The target is the ATP-PPase domain of glutamine-hydrolyzing GMP synthase from Flavobacterium psychrophilum.

Target sequence: FTPNAFVSDMVAELKEKLQDDKVVLGLSGGVDSTVAAVLLHQAIGKNLYCIFVNNGLLRKNEFQSVLDQYKGMGLNVKGVDAGDRFLSELAGISDPETKRKTIGRVFIEVFDDESKIIENVKWLAQGTIYPDVIESVSVKGPSATIKSHHNVGGLPDYMKLQIVEPLRMLFKDEVRRVGATLGIDAELLGR

Starting minibinder sequence: GFVERQMRRYFRMKRQFENLDDDDEEGAQELLDAIKEFIDDNPGMRTDSVKKLLGMPVSKEVLRQLLIYIHLFIQAIEAYDQ

Co-folded model of the target and the binder:
């Protein structure tokens, strides 16, 4: 495995697959989604639409700092400050499990709302990596995409996105090595 | 930990989906039942969109979109734990 070869091959594959299509990606501030975003940006540029949500538990300076770093990498990123919403919904809640569930719900709601706004989006990108649990490894071959069946009536267009998973064949240490090759700040890679 | 357990649940359901034949109604219902169990453990996931999907006849497209929301949920809570 060489990170430079992977980057070259994956960028070429993504260019061929995605062409001029618009792609939406949720940024969590984690290493996987960040590396996926930078790879896709090299392939499709401004057609990648990143959504980065302040969950209210980031310090105010930290949210803006990370958002500025994403923009400094050239990413087309929209920061959504949901801090007041998260804090109001977490008021009086001390249970860590309940907090996690609330944070997850609000992220879904914000991502859903923002995805509706992107006109003609065709793909959802996910920073999925190779699972480290061997539970009867999938034998469906090297499919990088969950295919959409267009015969389902009644679903809105933003729920019919095709999926692209640039990192699905990589282990976590390989993702970090690819990130370093892409020039991603060591602070972001170590988050 | 909690996030790791939720991610394992997600990958199990994702594999069920990937192995699901288009005409396998029993398999589709089994996957929907697993998804509903995940959502019952995480009732805040019942956004308007999730409720709409749960009210629709089961199909591969409905199951795929529910799995997308599960992954988004886990992605968000993973970032919080960091």
């Amino acid at each position: 495995f060489t990170p430079n070869a992977f980057v070259s091959d994956m960028v070429a594959e993504l260019k061929e697959k995605l062409q001029d299509d618009k792609v939406v990606l949720g940024l969590s501030g984690g290493v996987d989604s960040t590396v996926a975003a930078v790879l896709l940006h090299q392939a499709i540029g401004k057609n990648l639409y990143c959504i980065f949500v302040n969950n209210g538990l980031l310090r105010k300076n930290e949210f803006q700092s990370v958002l500025d770093q994403y923009k400094g990498m050239g990413l087309n990123v929209k920061g959504v400050d949901a801090g007041d919403r998260f804090l109001s919904e977490l008021a009086g809640i001390s249970d860590p499990e309940t907090k996690r569930k609330t944070i997850g719900r609000v992220f879904i709601e914000v991502f859903d709302d923002e995805s509706k706004i992107i006109e003609n989006v065709k793909w959802l990108a996910q920073g999925t990596i190779y699972p480290d649990v061997i539970e009867s490894v999938s034998v469906k071959g090297p499919s990088a995409t969950i295919k959409s069946h267009h015969n389902v009536g009644g679903l809105p267009d933003y729920m019919k996105l095709q999926i692209v998973e640039p990192l699905r064949m990589l282990f976590k240490d390989e993702v970090r090595r690819v990130g370093a090759t892409l020039g991603i700040d060591a602070e972001l890679l170590g988050r | 930990g909690f996030v790791e357990r939720q991610m394992r649940r997600y990958f199990r359901m994702k594999r069920q989906f990937e192995n699901l034949d288009d005409d396998d109604e029993e398999g589709a219902q089994e996957l929907l039942d697993a998804i509903k169990e995940f959502i019952d453990d995480n009732p805040g996931m019942r956004t308007d969109s999730v409720k709409k999907l749960l009210g629709m006849p089961v199909s591969k497209e409905v199951l795929r979109q529910l799995l997308i929301y599960i992954h988004l949920f886990i992605q968000a809570i993973e970032a919080y734990d960091q």

Nothing here is measured: every structure and every outcome is a computed prediction.

The first variant changes binder glutamate 18 to aspartate, and it is predicted to bind the target about as well as the starting design. Glu18, in helix 1, has no stable partner, and the shorter Asp18 only grazes target Pro142. Shortening an unengaged side chain while keeping its charge appears to matter little, and the replacement is not kept.

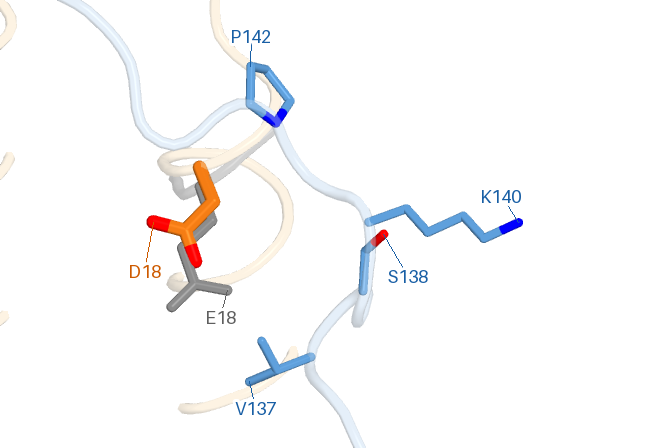
Glutamate 18 to aspartate, with the old side chain in gray, the new one in orange, and target Val137, Ser138, Lys140 and Pro142 in blue. Only one of the repeated predictions is pictured each time, with dashes for its possible hydrogen bonds; the text follows the consensus of the predictions, so the two can differ.

Changing glutamine 75 to leucine in the starting design seems, in the model, to favor binding. From helix 4, Gln75 hydrogen-bonds to the backbone of target Gly26 and rests against Ser28, whereas Leu75 holds no persistent contact. Elsewhere, binder Phe11 gains contact with target Asp132, and binder Arg15 with target Val137. The local contacts do not explain the gain, but this becomes the best design so far.

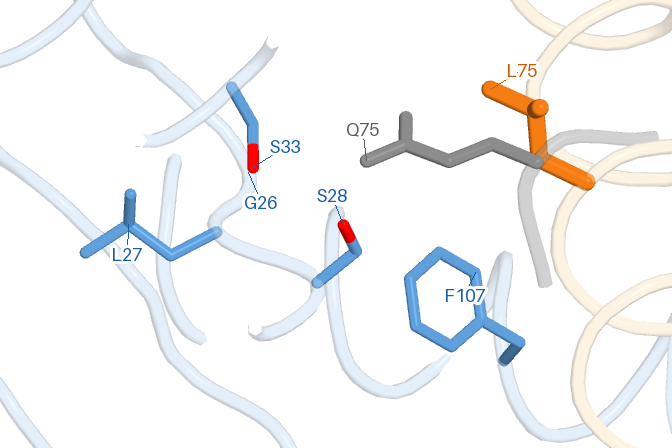
Glutamine 75 to leucine, beside target Gly26, Ser28 and Phe107.

Computationally, the variant changing phenylalanine 11 to leucine binds less well than the best design so far. The aromatic ring, on helix 1, lies against target Asp132 and Ser136. Leucine still meets the aspartate and forms a backbone hydrogen bond with the serine, but the binder shifts and its Ile68 loses target Leu161. The ring may help seat this design, and it stays.

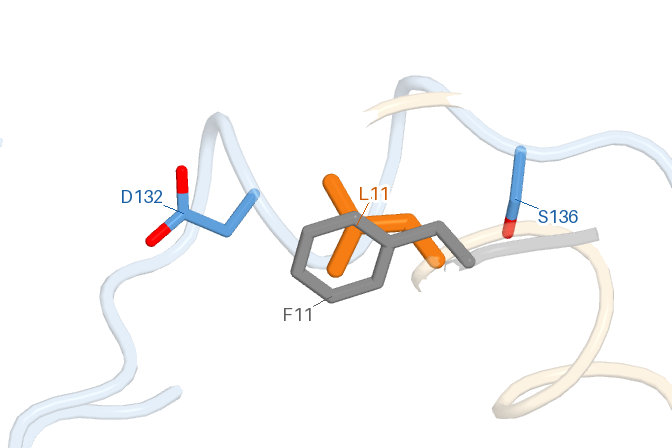
Phenylalanine 11 to leucine, beside target Asp132 and Ser136.

With phenylalanine 11 changed to asparagine, the prediction is weaker binding. Asn11 keeps contact with target Asp132 and hydrogen-bonds to Glu135, yet binder Gln65 and Ile68 both let go of target Leu161. The new polar bond apparently fails to offset those losses along helix 4, and the replacement is dropped.

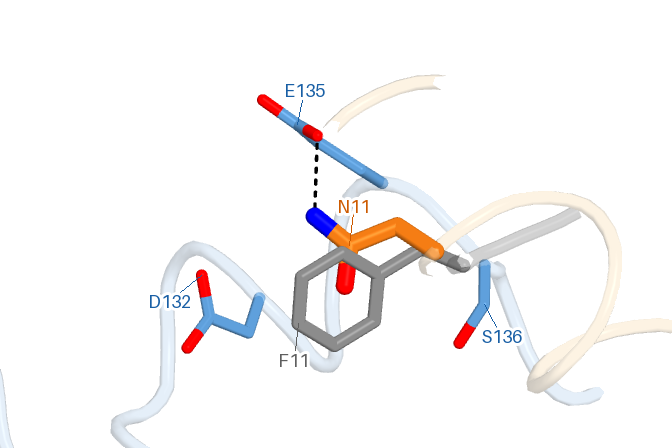
Phenylalanine 11 to asparagine, beside target Asp132, Glu135 and Ser136.

Placed in the best design so far, alanine 76 to glycine appears to improve predicted binding. Ala76, in helix 4, presses on target Phe107, while glycine only brushes that ring and Ile103. Binder Ile77 now reaches target Gly104, and binder Tyr10 hydrogen-bonds to target Gln126. Glycine usually costs helix stability, but removing the methyl group may let this helix settle closer. Gly76 is carried forward with Leu75.

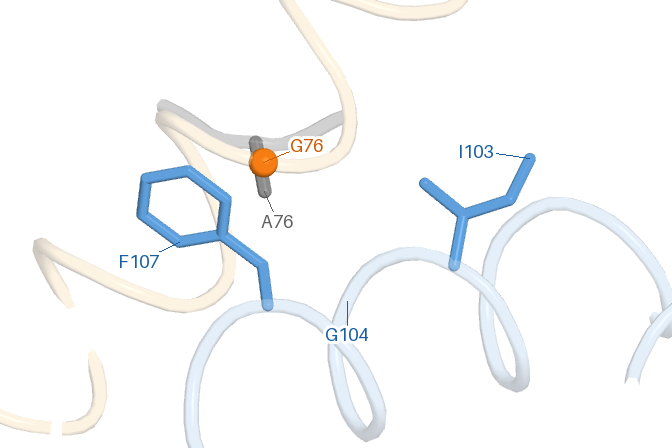
Alanine 76 to glycine, beside target Ile103, Gly104 and Phe107.

The variant changing lysine 14 to asparagine is computed to bind comparably to the best design so far. Lys14, in helix 1, forms a salt bridge with target Glu165 but also sits near the positive target Arg168. Asparagine engages neither. Losing an attraction and a repulsion together may leave the balance unchanged, and Lys14 remains.

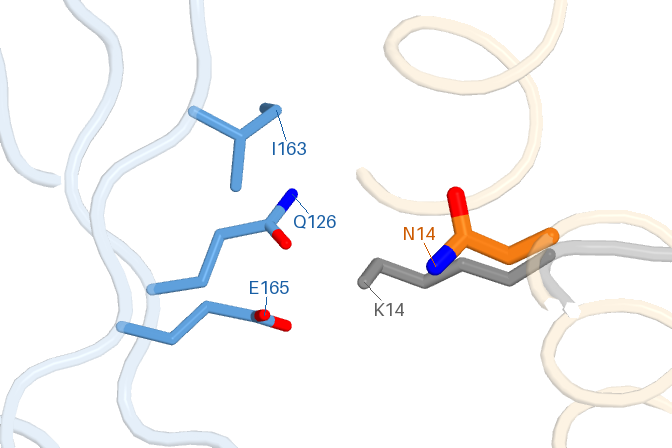
Lysine 14 to asparagine, beside target Gln126, Ile163 and Glu165.

For isoleucine 39 to leucine, the prediction is about the same binding. Neither side chain makes lasting contact with the target from this helix 2 position, so exchanging the hydrophobic isomers presumably does little to the interface. The replacement is not retained.

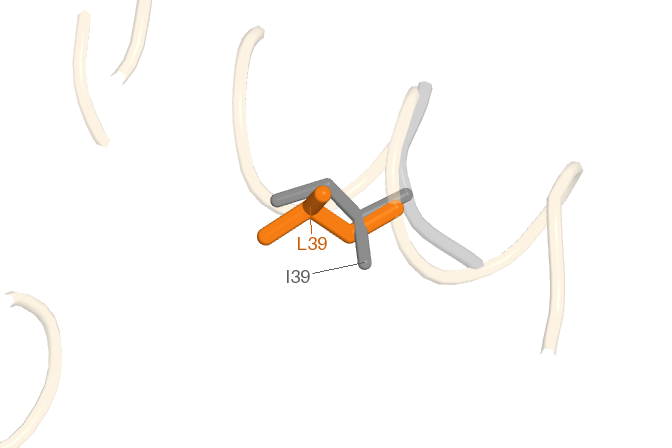
Isoleucine 39 to leucine, with no target residue near enough to be drawn.

Changing glutamine 65 to isoleucine seems strongly unfavorable to modelled binding. The amide of Gln65, in helix 4, hydrogen-bonds to the target backbone at Tyr158, Lys160 and Leu161, and the residue also lies against target Met159. Isoleucine touches target Val152 and Met159, but its side chain cannot form those bonds, and the binder shifts position. This target loop evidently needs a polar partner for its backbone, so Gln65 stays.

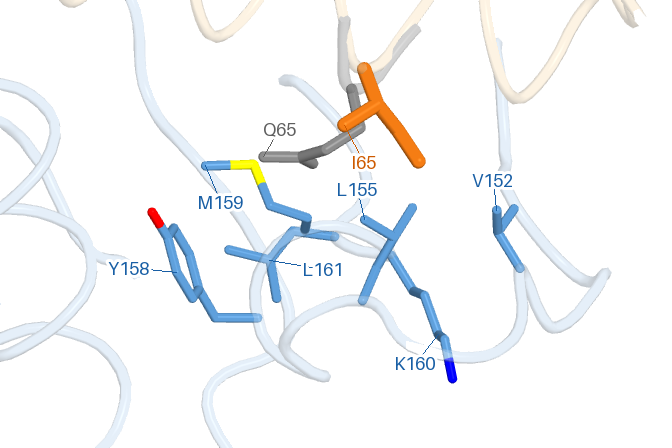
Glutamine 65 to isoleucine, beside target Val152, Tyr158, Met159, Lys160 and Leu161.

Computationally, the variant combining glutamate 18 to glutamine with isoleucine 77 to glutamate binds less well than the best design so far. Glu18 by now pairs with target Arg168, close to the like-charged Glu165, and glutamine hydrogen-bonds to target Ser136 instead. In helix 4, Ile77 covers target Arg100 and Gly104. Glutamate keeps the arginine contact and forms a salt bridge with target Lys101, but leaves the glycine. Lost nonpolar packing or the lost helix 1 ion pair could be responsible, and neither replacement is kept.

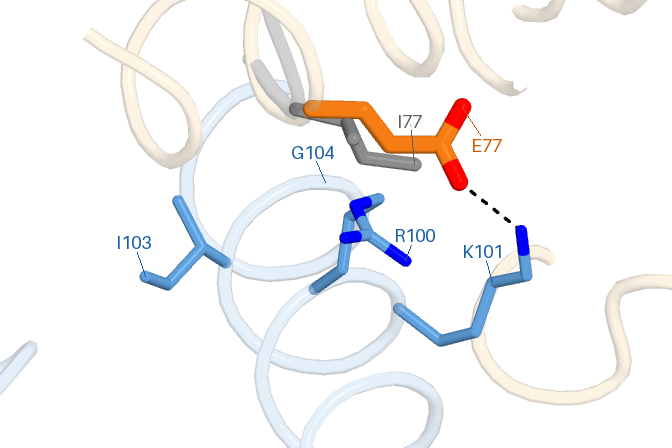
Isoleucine 77 to glutamate, beside target Arg100, Lys101 and Gly104.

Phenylalanine 11 to asparagine returns, now alongside Gly76, and is predicted to bind about as well as the best design so far. Here Phe11 rests on target Thr128 and Asp132, while Asn11 merely skims target Tyr130 and Pro131. This time the contacts with target Leu161 are not lost, which suggests that the ring's value depends on how the rest of the binder sits. Phe11 is retained.

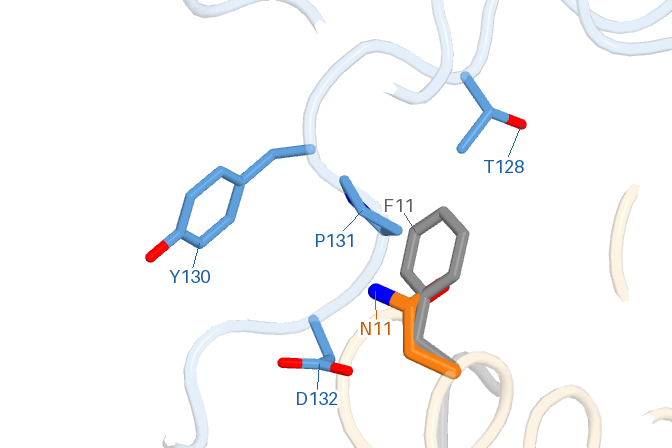
Phenylalanine 11 to asparagine, beside target Thr128, Tyr130, Pro131 and Asp132.

Changing tyrosine 80 to alanine appears inconsequential for predicted binding. Near the end of helix 4, Tyr80 spans target Leu57 and Ile103, and alanine reaches only the latter. The large ring therefore seems dispensable, although the best design so far is left unchanged.

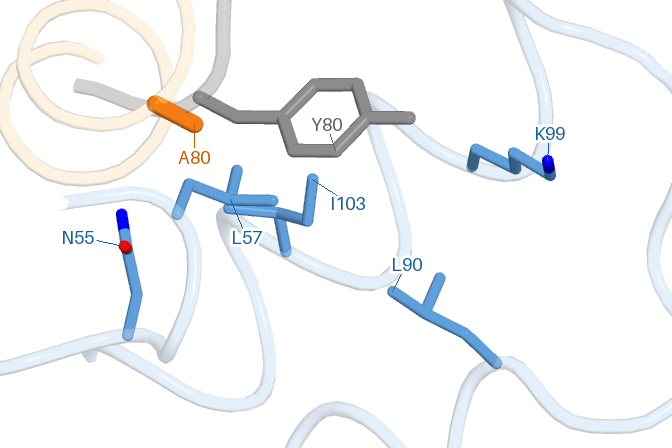
Tyrosine 80 to alanine, beside target Asn55, Leu57 and Ile103.

The variant combining tyrosine 69 to histidine with leucine 72 to methionine is computed to bind far less well than the best design so far. Both positions lie in the middle of helix 4. Histidine preserves the tyrosine's hydrogen bond to target Asp112 but loses its packing against Ile108 and Asp112. Methionine, like leucine, meets target Phe107 and Phe111. The smaller ring or the more flexible methionine could weaken the fit to this largely hydrophobic patch, but their effects cannot be separated. Both are discarded.

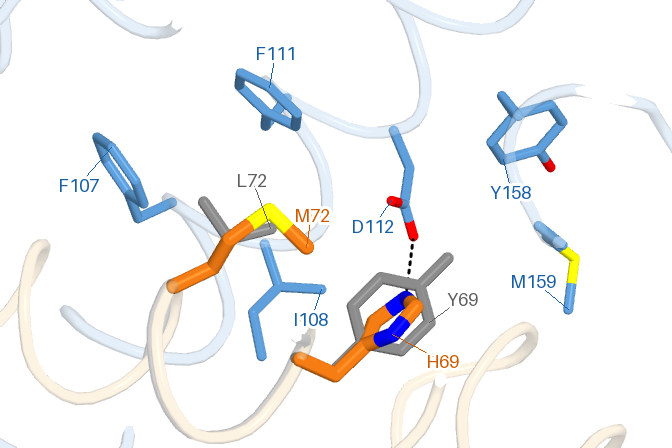
Tyrosine 69 to histidine and leucine 72 to methionine, beside target Phe107, Ile108, Phe111 and Asp112.

With isoleucine 77 to tryptophan and aspartate 81 to tryptophan together, the prediction is weaker binding. Trp77 retains target Arg100 but loses Gly104. Trp81 gives up the aspartate's salt bridge with target Arg100 and lies on Leu57 and Ile103, which binder Tyr80 vacates. The added bulk at the end of helix 4 seems to displace existing contacts, and the pair is dropped.

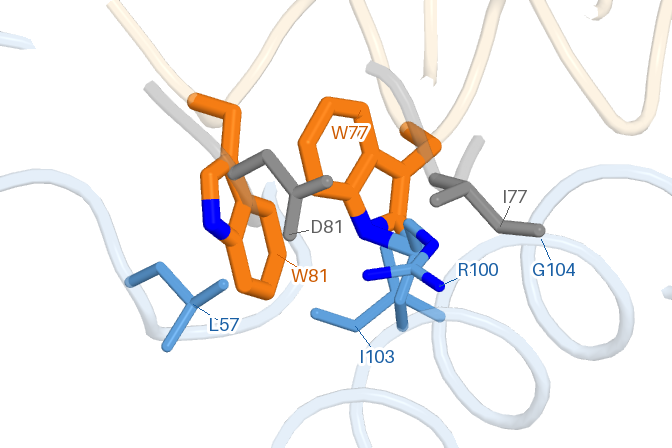
Isoleucine 77 to tryptophan and aspartate 81 to tryptophan, beside target Leu57, Arg100, Ile103 and Gly104.

Combining phenylalanine 11 to leucine with histidine 71 to proline seems highly unfavorable to modelled binding. Leu11 meets target Pro131 in place of Thr128 and Asp132. Pro71 still touches target Gln126 but lacks the histidine's hydrogen bond to it, and the binder moves. Proline may distort helix 4, although Leu11 alone was unfavorable earlier and could share the blame. Neither is carried forward.

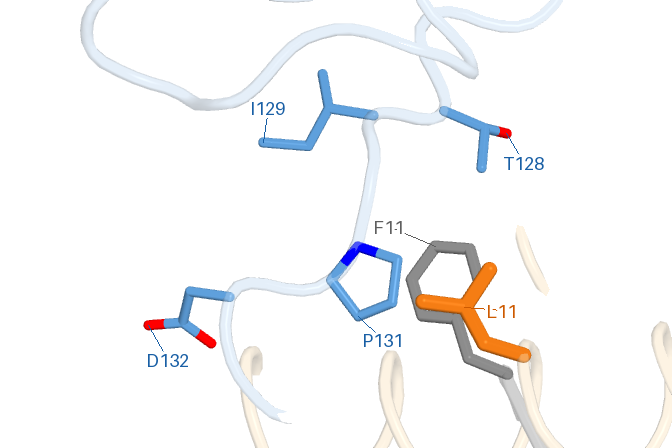
Phenylalanine 11 to leucine, beside target Thr128, Pro131 and Asp132.

Computationally, the variant combining glycine 44 to glutamate with histidine 71 to arginine binds better than the best design so far. Gly44, in a loop, scarcely reaches target Arg105, whereas Glu44 makes a backbone hydrogen bond to it and lies against target Lys101. Arg71 loses the histidine's hydrogen bond and only grazes target Gln126, while binder Leu75 gains contact with target Phe107. An acidic residue plausibly suits the basic patch beside the loop, but neither replacement can be credited alone. Both are kept.

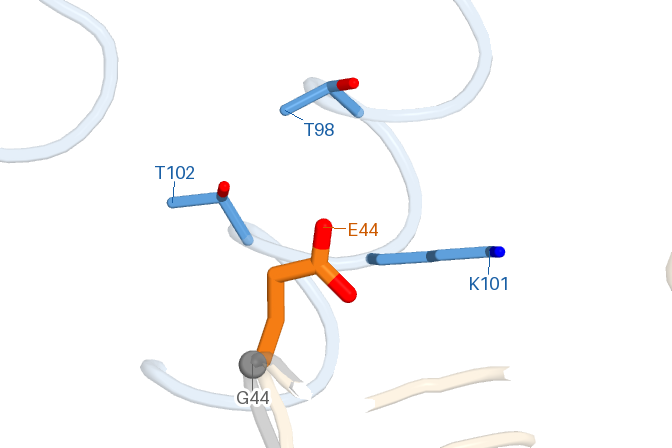
Glycine 44 to glutamate, beside target Thr98, Lys101 and Thr102.

The best design overall carries glycine 44 to glutamate, histidine 71 to arginine, glutamine 75 to leucine and alanine 76 to glycine. It is predicted to bind far better than the starting design, with a confidently modelled interface.

Final sequence: GFVERQMRRYFRMKRQFENLDDDDEEGAQELLDAIKEFIDDNPEMRTDSVKKLLGMPVSKEVLRQLLIYIRLFILGIEAYDQ

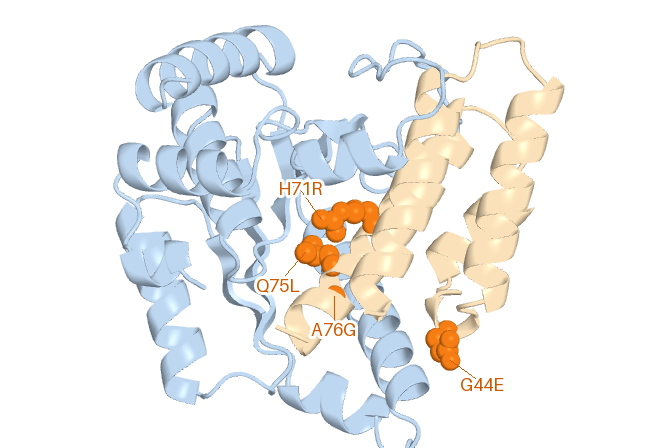
The final complex, with the target in pale blue, the binder in pale orange, and the side chains that differ from the start as orange spheres.

The predictions favor a binder that relies chiefly on helix 4. Position 65 calls for a side chain such as glutamine that can hydrogen-bond to the target backbone at Tyr158 and Leu161. Binder Tyr69 and Leu72, judged as a pair, suit the target surface formed by Ile108, Phe111 and Asp112, with binder Ile68 and Phe73 providing hydrophobic packing alongside. Leucine is preferred at 75 and glycine at 76, near target Phe107. Binder Ile77 and Asp81 offer compact packing and a salt bridge at target Arg100, and Glu44 and Arg71 are favored in combination. Phenylalanine is the safest choice at binder position 11, while positions 14, 18, 39 and 80 tolerate the single replacements tried.

The predictions argue against a hydrophobic replacement at binder position 65. From paired replacements only, they also caution against histidine at 69 with methionine at 72, proline within helix 4, glutamate at 77, and tryptophans at 77 and 81.